The target is 7,8-dihydroneopterin aldolase from a Chitinophagales bacterium.

Target sequence: MIIALEGMIFHARIGYYDEEQLLRNKIEVSVEVTIDSNVKEPMDDIDTTINYENVYELIKNIVSEPSKLIESLVKKIILQIASGYPSAKSIKVRVAKINPPLSGQVERVWVKEEWVQGV

Starting nanobody, numbered sequentially along the chain: QVQLQESGGGLVQAGGSLRLSCAASGSSSDILNMGWYRQAPGKQRELVAAILAGTFKRYANSVKGRFTISRDNAANTVYLQMNSLKPEDTAVYYCNVVAQVGGLGIETYWGQGTQVTVSS

The two are predicted to dock like this:
Amino acid sequence: MIIALEGMIFHARIGYYDEEQLLRNKIEVSVEVTIDSNVKEPMDDIDTTINYENVYELIKNIVSEPSKLIESLVKKIILQIASGYPSAKSIKVRVAKINPPLSGQVERVWVKEEWVQGV
Amino acid sequence: QVQLQESGGGLVQAGGSLRLSCAASGSSSDILNMGWYRQAPGKQRELVAAILAGTFKRYANSVKGRFTISRDNAANTVYLQMNSLKPEDTAVYYCNVVAQVGGLGIETYWGQGTQVTVSS
Repeated sequence: MIIALEGMIFHARIGYYDEEQLLRNKIEVSVEVTIDSNVKEPMDDIDTTINYENVYELIKNIVSEPSKLIESLVKKIILQIASGYPSAKSIKVRVAKINPPLSGQVERVWVKEEWVQGV
Repeated sequence: QVQLQESGGGLVQAGGSLRLSCAASGSSSDILNMGWYRQAPGKQRELVAAILAGTFKRYANSVKGRFTISRDNAANTVYLQMNSLKPEDTAVYYCNVVAQVGGLGIETYWGQGTQVTVSS
């Protein structure tokens, strides 16, 4: 089974420079979690079962903390999902910074990473 | 490597309270989550409560409103306050720590377990 949350929008303290951190930056997060249906969790225990609402709330919590690099945020999201939900077989995360502070006009810059259980 | 020292278990009457603690030591790794699992005889080990990302708390439905998980980040210690205990809470309780190793590697550590017995 695959759970996906696409296009989650946050205003986060993310950036290498101190001035960037003071201004909350618009970011877009997308995540896809592949679940091993052979890992049995109680169906009536929704708070401990991986689902898109739990994944959203976890990501919201992670994003609420400052980060210097979007690469670091991608890794944090992967590691927290992988460590908190043993049924996750693979996790794909993309984080985009909208209108990044570059010398030219760029609509977005993004980093994507994939994690696979046991690799 | 992470070493876990659990304490606080024992025998208690129904309606009583216990507080479990688990101290993590011997690691320079970043701790991703800390929590508690339990296993009753003949049953699978199940999540009781965990703290993810230092602040995000999860509880099993069966313990919601009765159990409270907390963490002292400076001491790398997790606590489980168990109130209004019921006989069905009887189990061996295991501390669980998951730590980052390297880039995207994780390692899982388990305590030795502490018995909690709730008498009617």

All structures and outcomes here were computed, and none has been tested by experiment.

## Candidate 1: CDR1 and CDR3

For Leu32Val/Leu104Phe, the predicted outcome was a large loss of affinity. In the baseline, binder Leu32 lay against target Leu79 and Ser83, with a backbone hydrogen bond to Gln80. Binder Leu104 met target Lys75, Leu79, Glu113 and Trp115, bonding to the last through its backbone. The variant could not be placed reliably, and either edit could have been responsible.

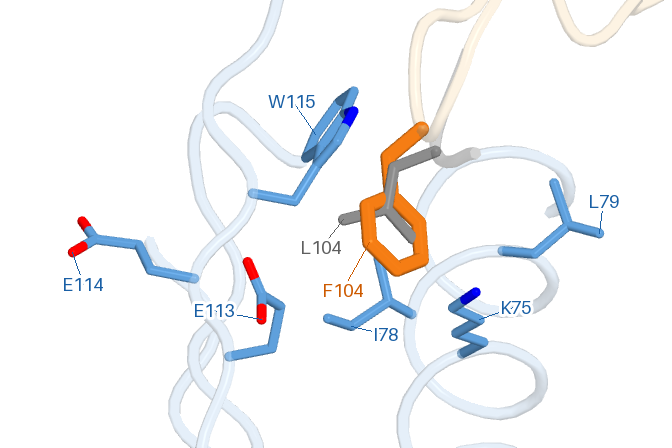
Leu104Phe near target Lys75, Leu79, Glu113 and Trp115, with the old side chain gray, the new one orange and target residues blue. Throughout, dashed lines are the polar contacts of just the one model drawn; the description keeps to bonds found in a majority of the models.

## Candidate 2: CDR2 and CDR3

On this prediction, Phe56Tyr/Gly105Asp made binding essentially no different. Tyrosine kept the phenylalanine's contacts with target Glu57, Leu58 and Asn61, suggesting that the ring mattered more than the added hydroxyl. Binder position 105 stayed peripheral, grazing target Val119 instead of Leu79. Neither edit was kept.

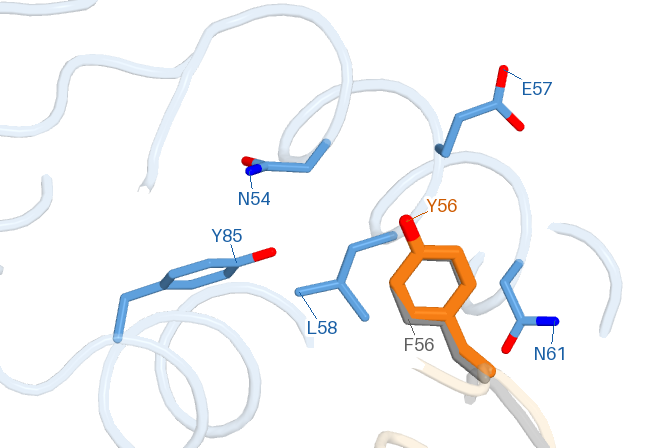
Phe56Tyr beside target Glu57, Leu58 and Asn61.

## Candidate 3: CDR1

The Leu32Arg variant's predicted affinity sank far below the baseline. No dependable complex emerged. A long, charged side chain was probably a poor substitute for leucine against the hydrophobic target Leu79.

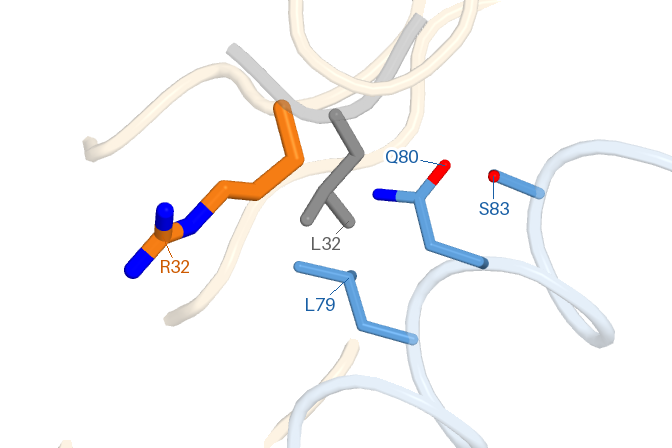
Leu32Arg beside target Leu79, Gln80 and Ser83.

## Candidate 4: CDR2 and CDR3

With Phe56Leu/Ile106Val, the nanobody ended up a much weaker binder in the model, with an uncertain placement. The edits removed the ring lying along target Glu57, Leu58 and Asn61 and shortened the side chain meeting target Ala82. Both may have reduced packing, but their effects could not be separated.

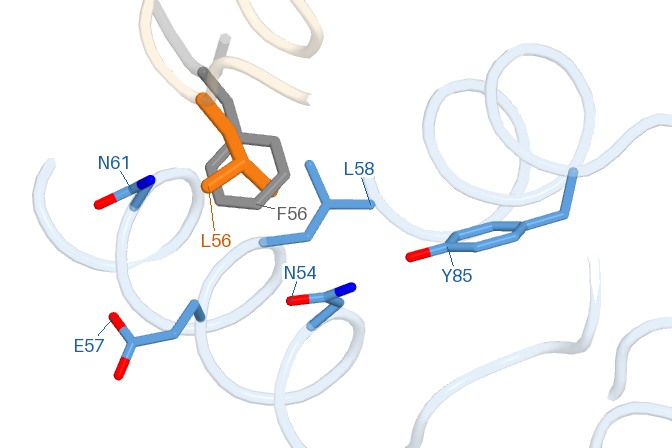
Phe56Leu beside target Glu57, Leu58 and Asn61.

## Candidate 5: CDR3

In the Val98Ile mutant, predicted binding was preserved. Isoleucine rested against target Ser83 as valine had. The extra carbon apparently fitted without reaching anything new, and the baseline stayed unchanged.

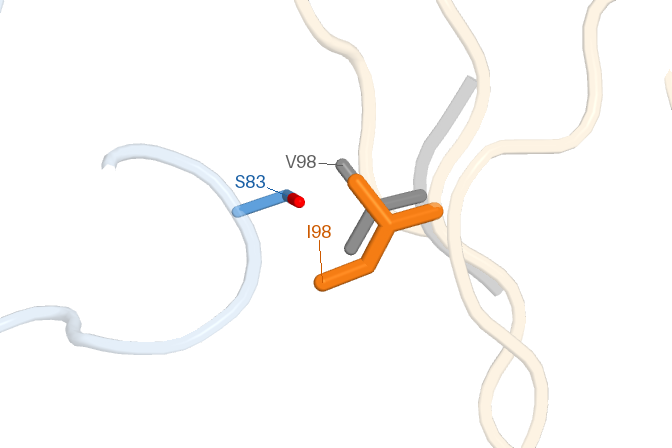
Val98Ile beside target Ser83.

## Candidate 6: CDR1 and CDR2

Leu32Ile/Arg58His severely undermined the modelled interaction. Binder Arg58 had hydrogen-bonded to the backbone of target Thr48 and Gly84 and lain against Thr48 and Tyr85. Histidine has less reach, while isoleucine branches closer to the backbone than leucine. With no trustworthy pose, neither edit could be singled out.

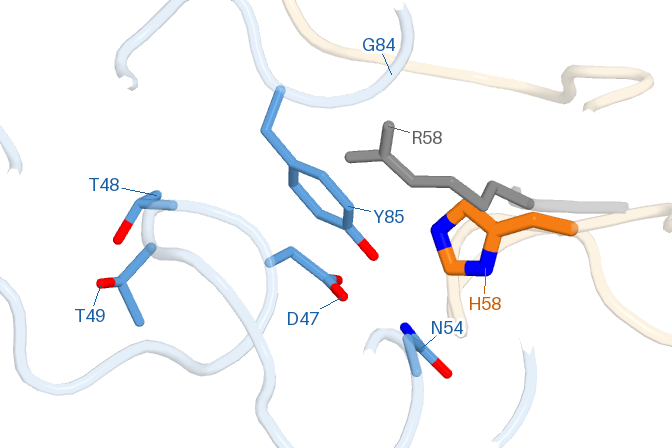
Arg58His near target Thr48, Gly84 and Tyr85.

## Candidate 7: CDR1 and CDR2

For Asn33Ser/Arg58Met, the predicted outcome was a gain of affinity. Binder Ser33 kept the hydrogen bond to the backbone of target Ser83 but dropped asparagine's other bond to that residue. Binder Met58 gave up arginine's hydrogen bonds and settled against target Gly84 and Tyr85.

Elsewhere, binder Tyr37 reached target Pro86, binder Ile106 reached target Trp115, and the backbone of binder Asn61 bonded to target Asp47. Binder Thr55 lost its bond to target Asn61. A small resettling of the interface may have accounted for the gain, and the pair became the baseline.

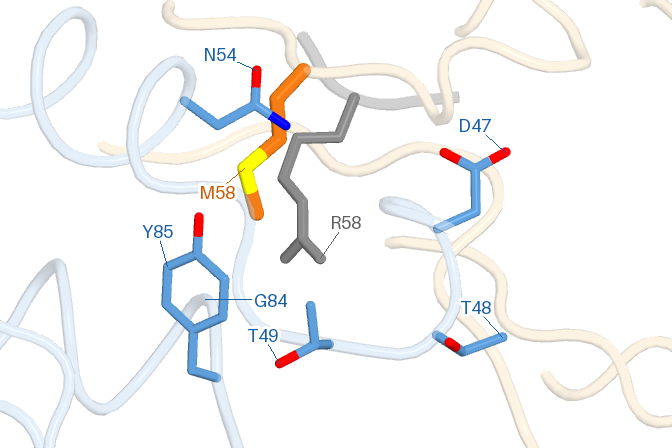
Arg58Met near target Thr48, Gly84 and Tyr85.

## Candidate 8: CDR2 and CDR3

On this prediction, Met58Asn/Leu104Tyr left binding about the same. Binder Asn58 traded methionine's packing for a hydrogen bond to target Asn54. Binder Tyr104 exchanged target Leu79 for Ile78 and Trp115, retaining Lys75, Glu113 and the backbone bond to Trp115. Binder Asn61 lost its bond to target Asp47. The exchanges seemed to balance, and the baseline stood.

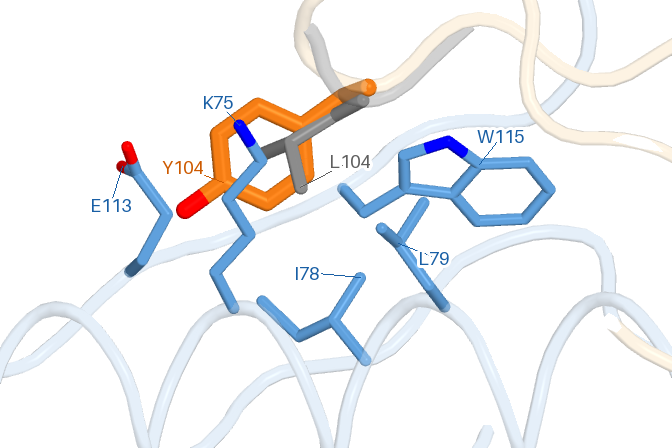
Leu104Tyr among target Lys75, Ile78, Leu79, Glu113 and Trp115.

## Candidate 9: CDR1 and CDR2

The Leu32Gln/Met58Ser variant's computed affinity fell far below the baseline. Binder Gln32 still met target Leu79 and hydrogen-bonded to Gln80, but no longer covered Ser83. Binder Ser58 left target Gly84 and Tyr85 and only brushed Asn54, while binder Leu104 slipped off target Leu79. The hydrogen bond apparently could not repay the lost packing.

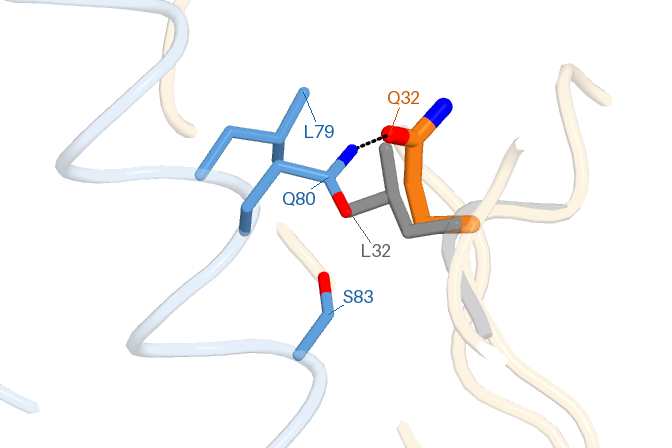
Leu32Gln beside target Leu79, Gln80 and Ser83.

## Candidate 10: CDR2

With Leu52Val/Phe56Leu, the nanobody was predicted to bind much more weakly. Binder Val52 retained leucine's partners, target Leu58, Gln80 and Gly84. Binder Leu56 kept target Leu58 but lost Glu57 and Asn61, and binder Met58 drew away from target Gly84. This pointed toward the missing ring, although the edits were not isolated.

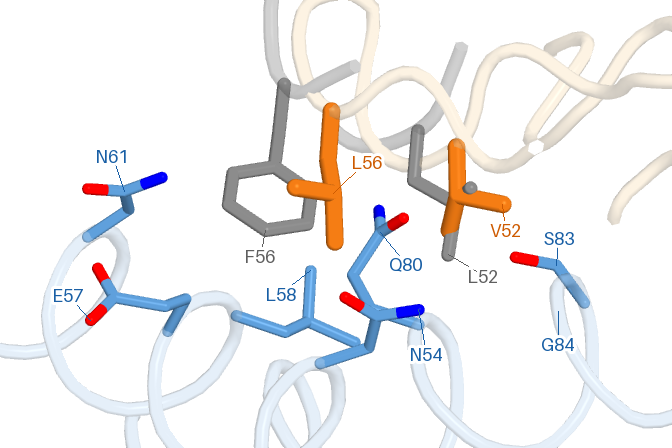
Leu52Val/Phe56Leu near target Glu57, Leu58, Asn61, Gln80 and Gly84.

## Candidate 11: CDR1 and CDR2

In the Leu32Ala/Phe56Tyr mutant, predicted binding was sharply diminished, and no credible pose was found. Tyrosine had been tolerated in candidate 2, on the earlier baseline. The likelier cause was therefore alanine, which removed most of the side chain covering target Leu79 and Ser83.

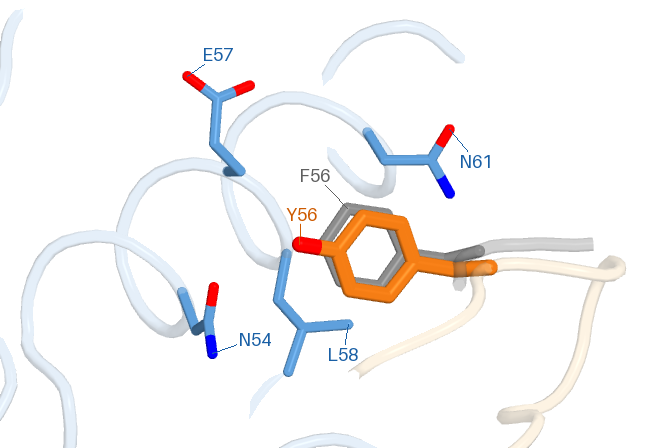
Phe56Tyr beside target Asn54, Glu57, Leu58 and Asn61.

## Candidate 12: CDR2

Ala53Asn greatly weakened the modelled interaction. Binder Ala53 had sat against target Gln80 and hydrogen-bonded to it through the backbone. The larger, polar asparagine gave no reliable complex on this baseline, so there were no new contacts to explain the loss.

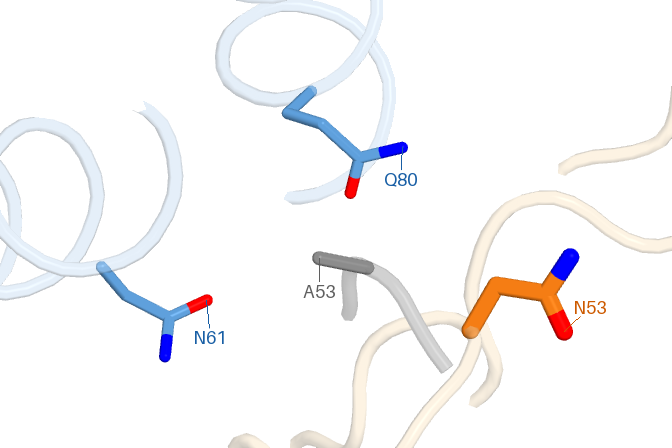
Ala53Asn overlaid on the baseline's pose, near target Asn61 and Gln80.

## Candidate 13: CDR3

For Gln100Val, the predicted outcome was little change in affinity. The shorter valine only skimmed target Leu79, which glutamine had contacted fully. Binder Met58 also lost target Gly84, and binder Asn61 lost its bond to target Asp47. These contacts appeared dispensable, but the edit was not kept.

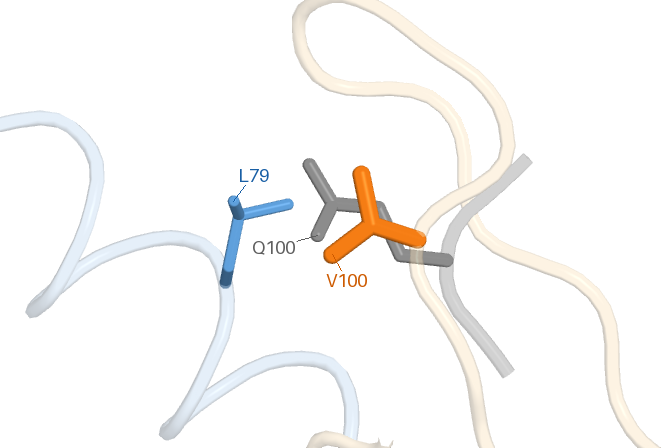
Gln100Val beside target Leu79.

## Candidate 14: CDR2

On this prediction, Leu52Thr made binding much weaker and left the pose unresolved. Binder Leu52 had fitted between target Leu58, Gln80 and Gly84. A shorter side chain bearing a hydroxyl probably filled that partly hydrophobic space poorly.

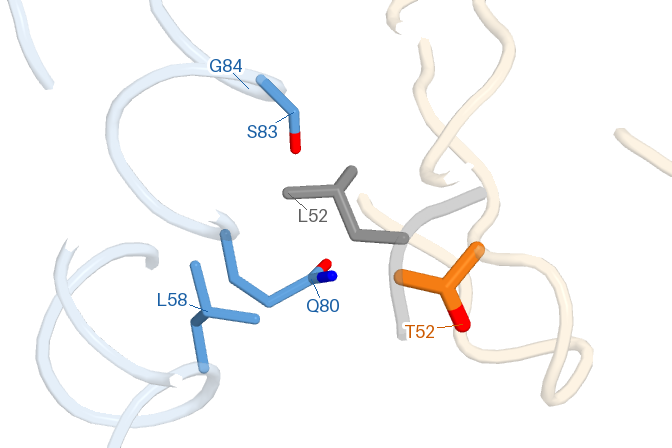
Leu52Thr overlaid on the baseline's pose, near target Leu58, Gln80 and Gly84.

## Candidate 15: CDR2

The Ala53Asp variant's expected affinity dropped far below the baseline. It had no dependable pose to compare with alanine's contact at target Gln80. Burying a negative charge may have been costly, but neutral asparagine had fared similarly on this baseline, so charge alone was an incomplete explanation.

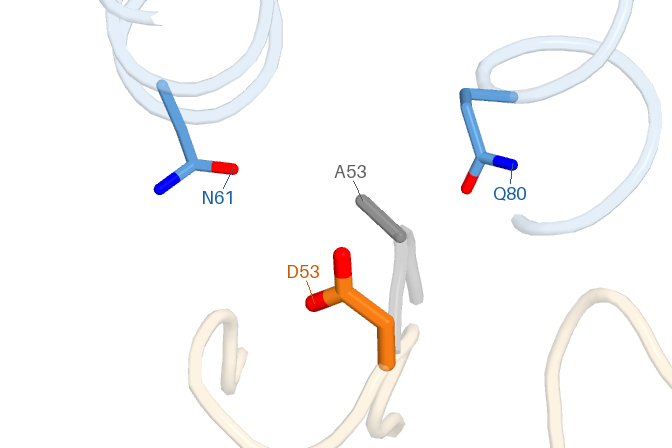
Ala53Asp overlaid on the baseline's pose, near target Asn61 and Gln80.

## Candidate 16: CDR3

With Gln100Glu/Gly105Lys, the nanobody ended up a stronger binder in the model. Binder Glu100 lay against target Leu79 as glutamine had. Binder Lys105 grazed target Leu79 and Val119, where glycine had made no steady contact, and binder Asn61 lost its bond to target Asp47. Neither new charge formed a salt bridge with the target, and the contacts did not explain the gain. Both edits entered the baseline.

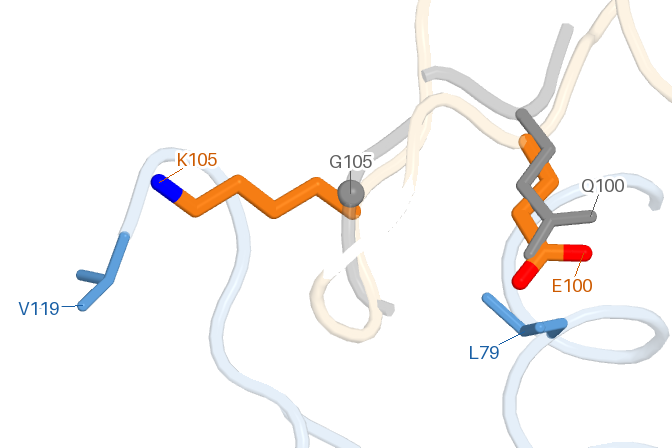
Gln100Glu/Gly105Lys near target Leu79 and Val119.

## Candidate 17: CDR2

In the Ala53Asn mutant of this baseline, predicted binding was enhanced. Binder Asn53 kept alanine's contact and backbone bond with target Gln80, met Ile62, and hydrogen-bonded to Asn61, Glu65 and Lys76. An amide can both donate and accept hydrogen bonds, which plausibly suited this mixed polar patch. Binder Thr55 regained its bond to target Asn61, while binder Tyr37 left target Pro86.

The edit was kept. Its reversal from candidate 12 showed a dependence on Gln100Glu/Gly105Lys in these predictions, though the contacts did not reveal why.

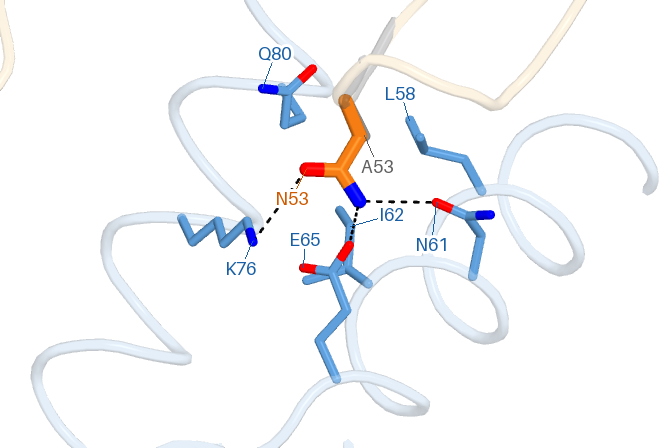
Ala53Asn among target Asn61, Ile62, Glu65, Lys76 and Gln80.

## The resulting design and the target's preferences

Candidate 17 was the best overall, carrying Asn33Ser/Ala53Asn/Arg58Met/Gln100Glu/Gly105Lys. It was predicted to bind far better than the starting nanobody, with a confidently modelled interface.

Final sequence: QVQLQESGGGLVQAGGSLRLSCAASGSSSDILSMGWYRQAPGKQRELVAAILNGTFKMYANSVKGRFTISRDNAANTVYLQMNSLKPEDTAVYYCNVVAEVGGLKIETYWGQGTQVTVSS

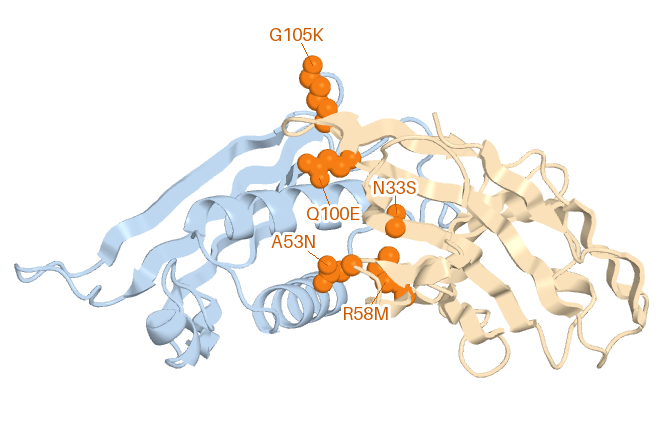
The final complex, with the target pale blue, the binder pale orange and side chains that differ from the start as orange spheres.

The predictions favored close packing against the target helices bearing Leu58 and Leu79. That meant leucine at binder position 32 against target Leu79, Gln80 and Ser83, leucine at 52 against target Leu58 and Gly84, and an aromatic ring at 56 along target Glu57, Leu58 and Asn61. In CDR3, position 104 accepted leucine or, alongside Met58Asn, tyrosine, each keeping the backbone bond to target Trp115. Binder Ile106 covered target Ala82 and Trp115, and either valine or isoleucine at 98 served against target Ser83.

The favored polar contacts ran from binder Ser33 to the backbone of target Ser83, from binder Thr55 to target Asn61, and from binder Asn53 to target Asn61, Glu65, Lys76 and Gln80. Asn53 paid off only with binder Glu100 and Lys105 present, so the three were best carried together. Binder position 58 was more flexible and made no firm contact in the final model.

The predictions disfavored every candidate that replaced binder Leu32 or Leu52 or put leucine at 56, although among these edits only Leu32Arg and Leu52Thr were tested alone. They also disfavored aspartate at 53 on the one baseline where it was tried.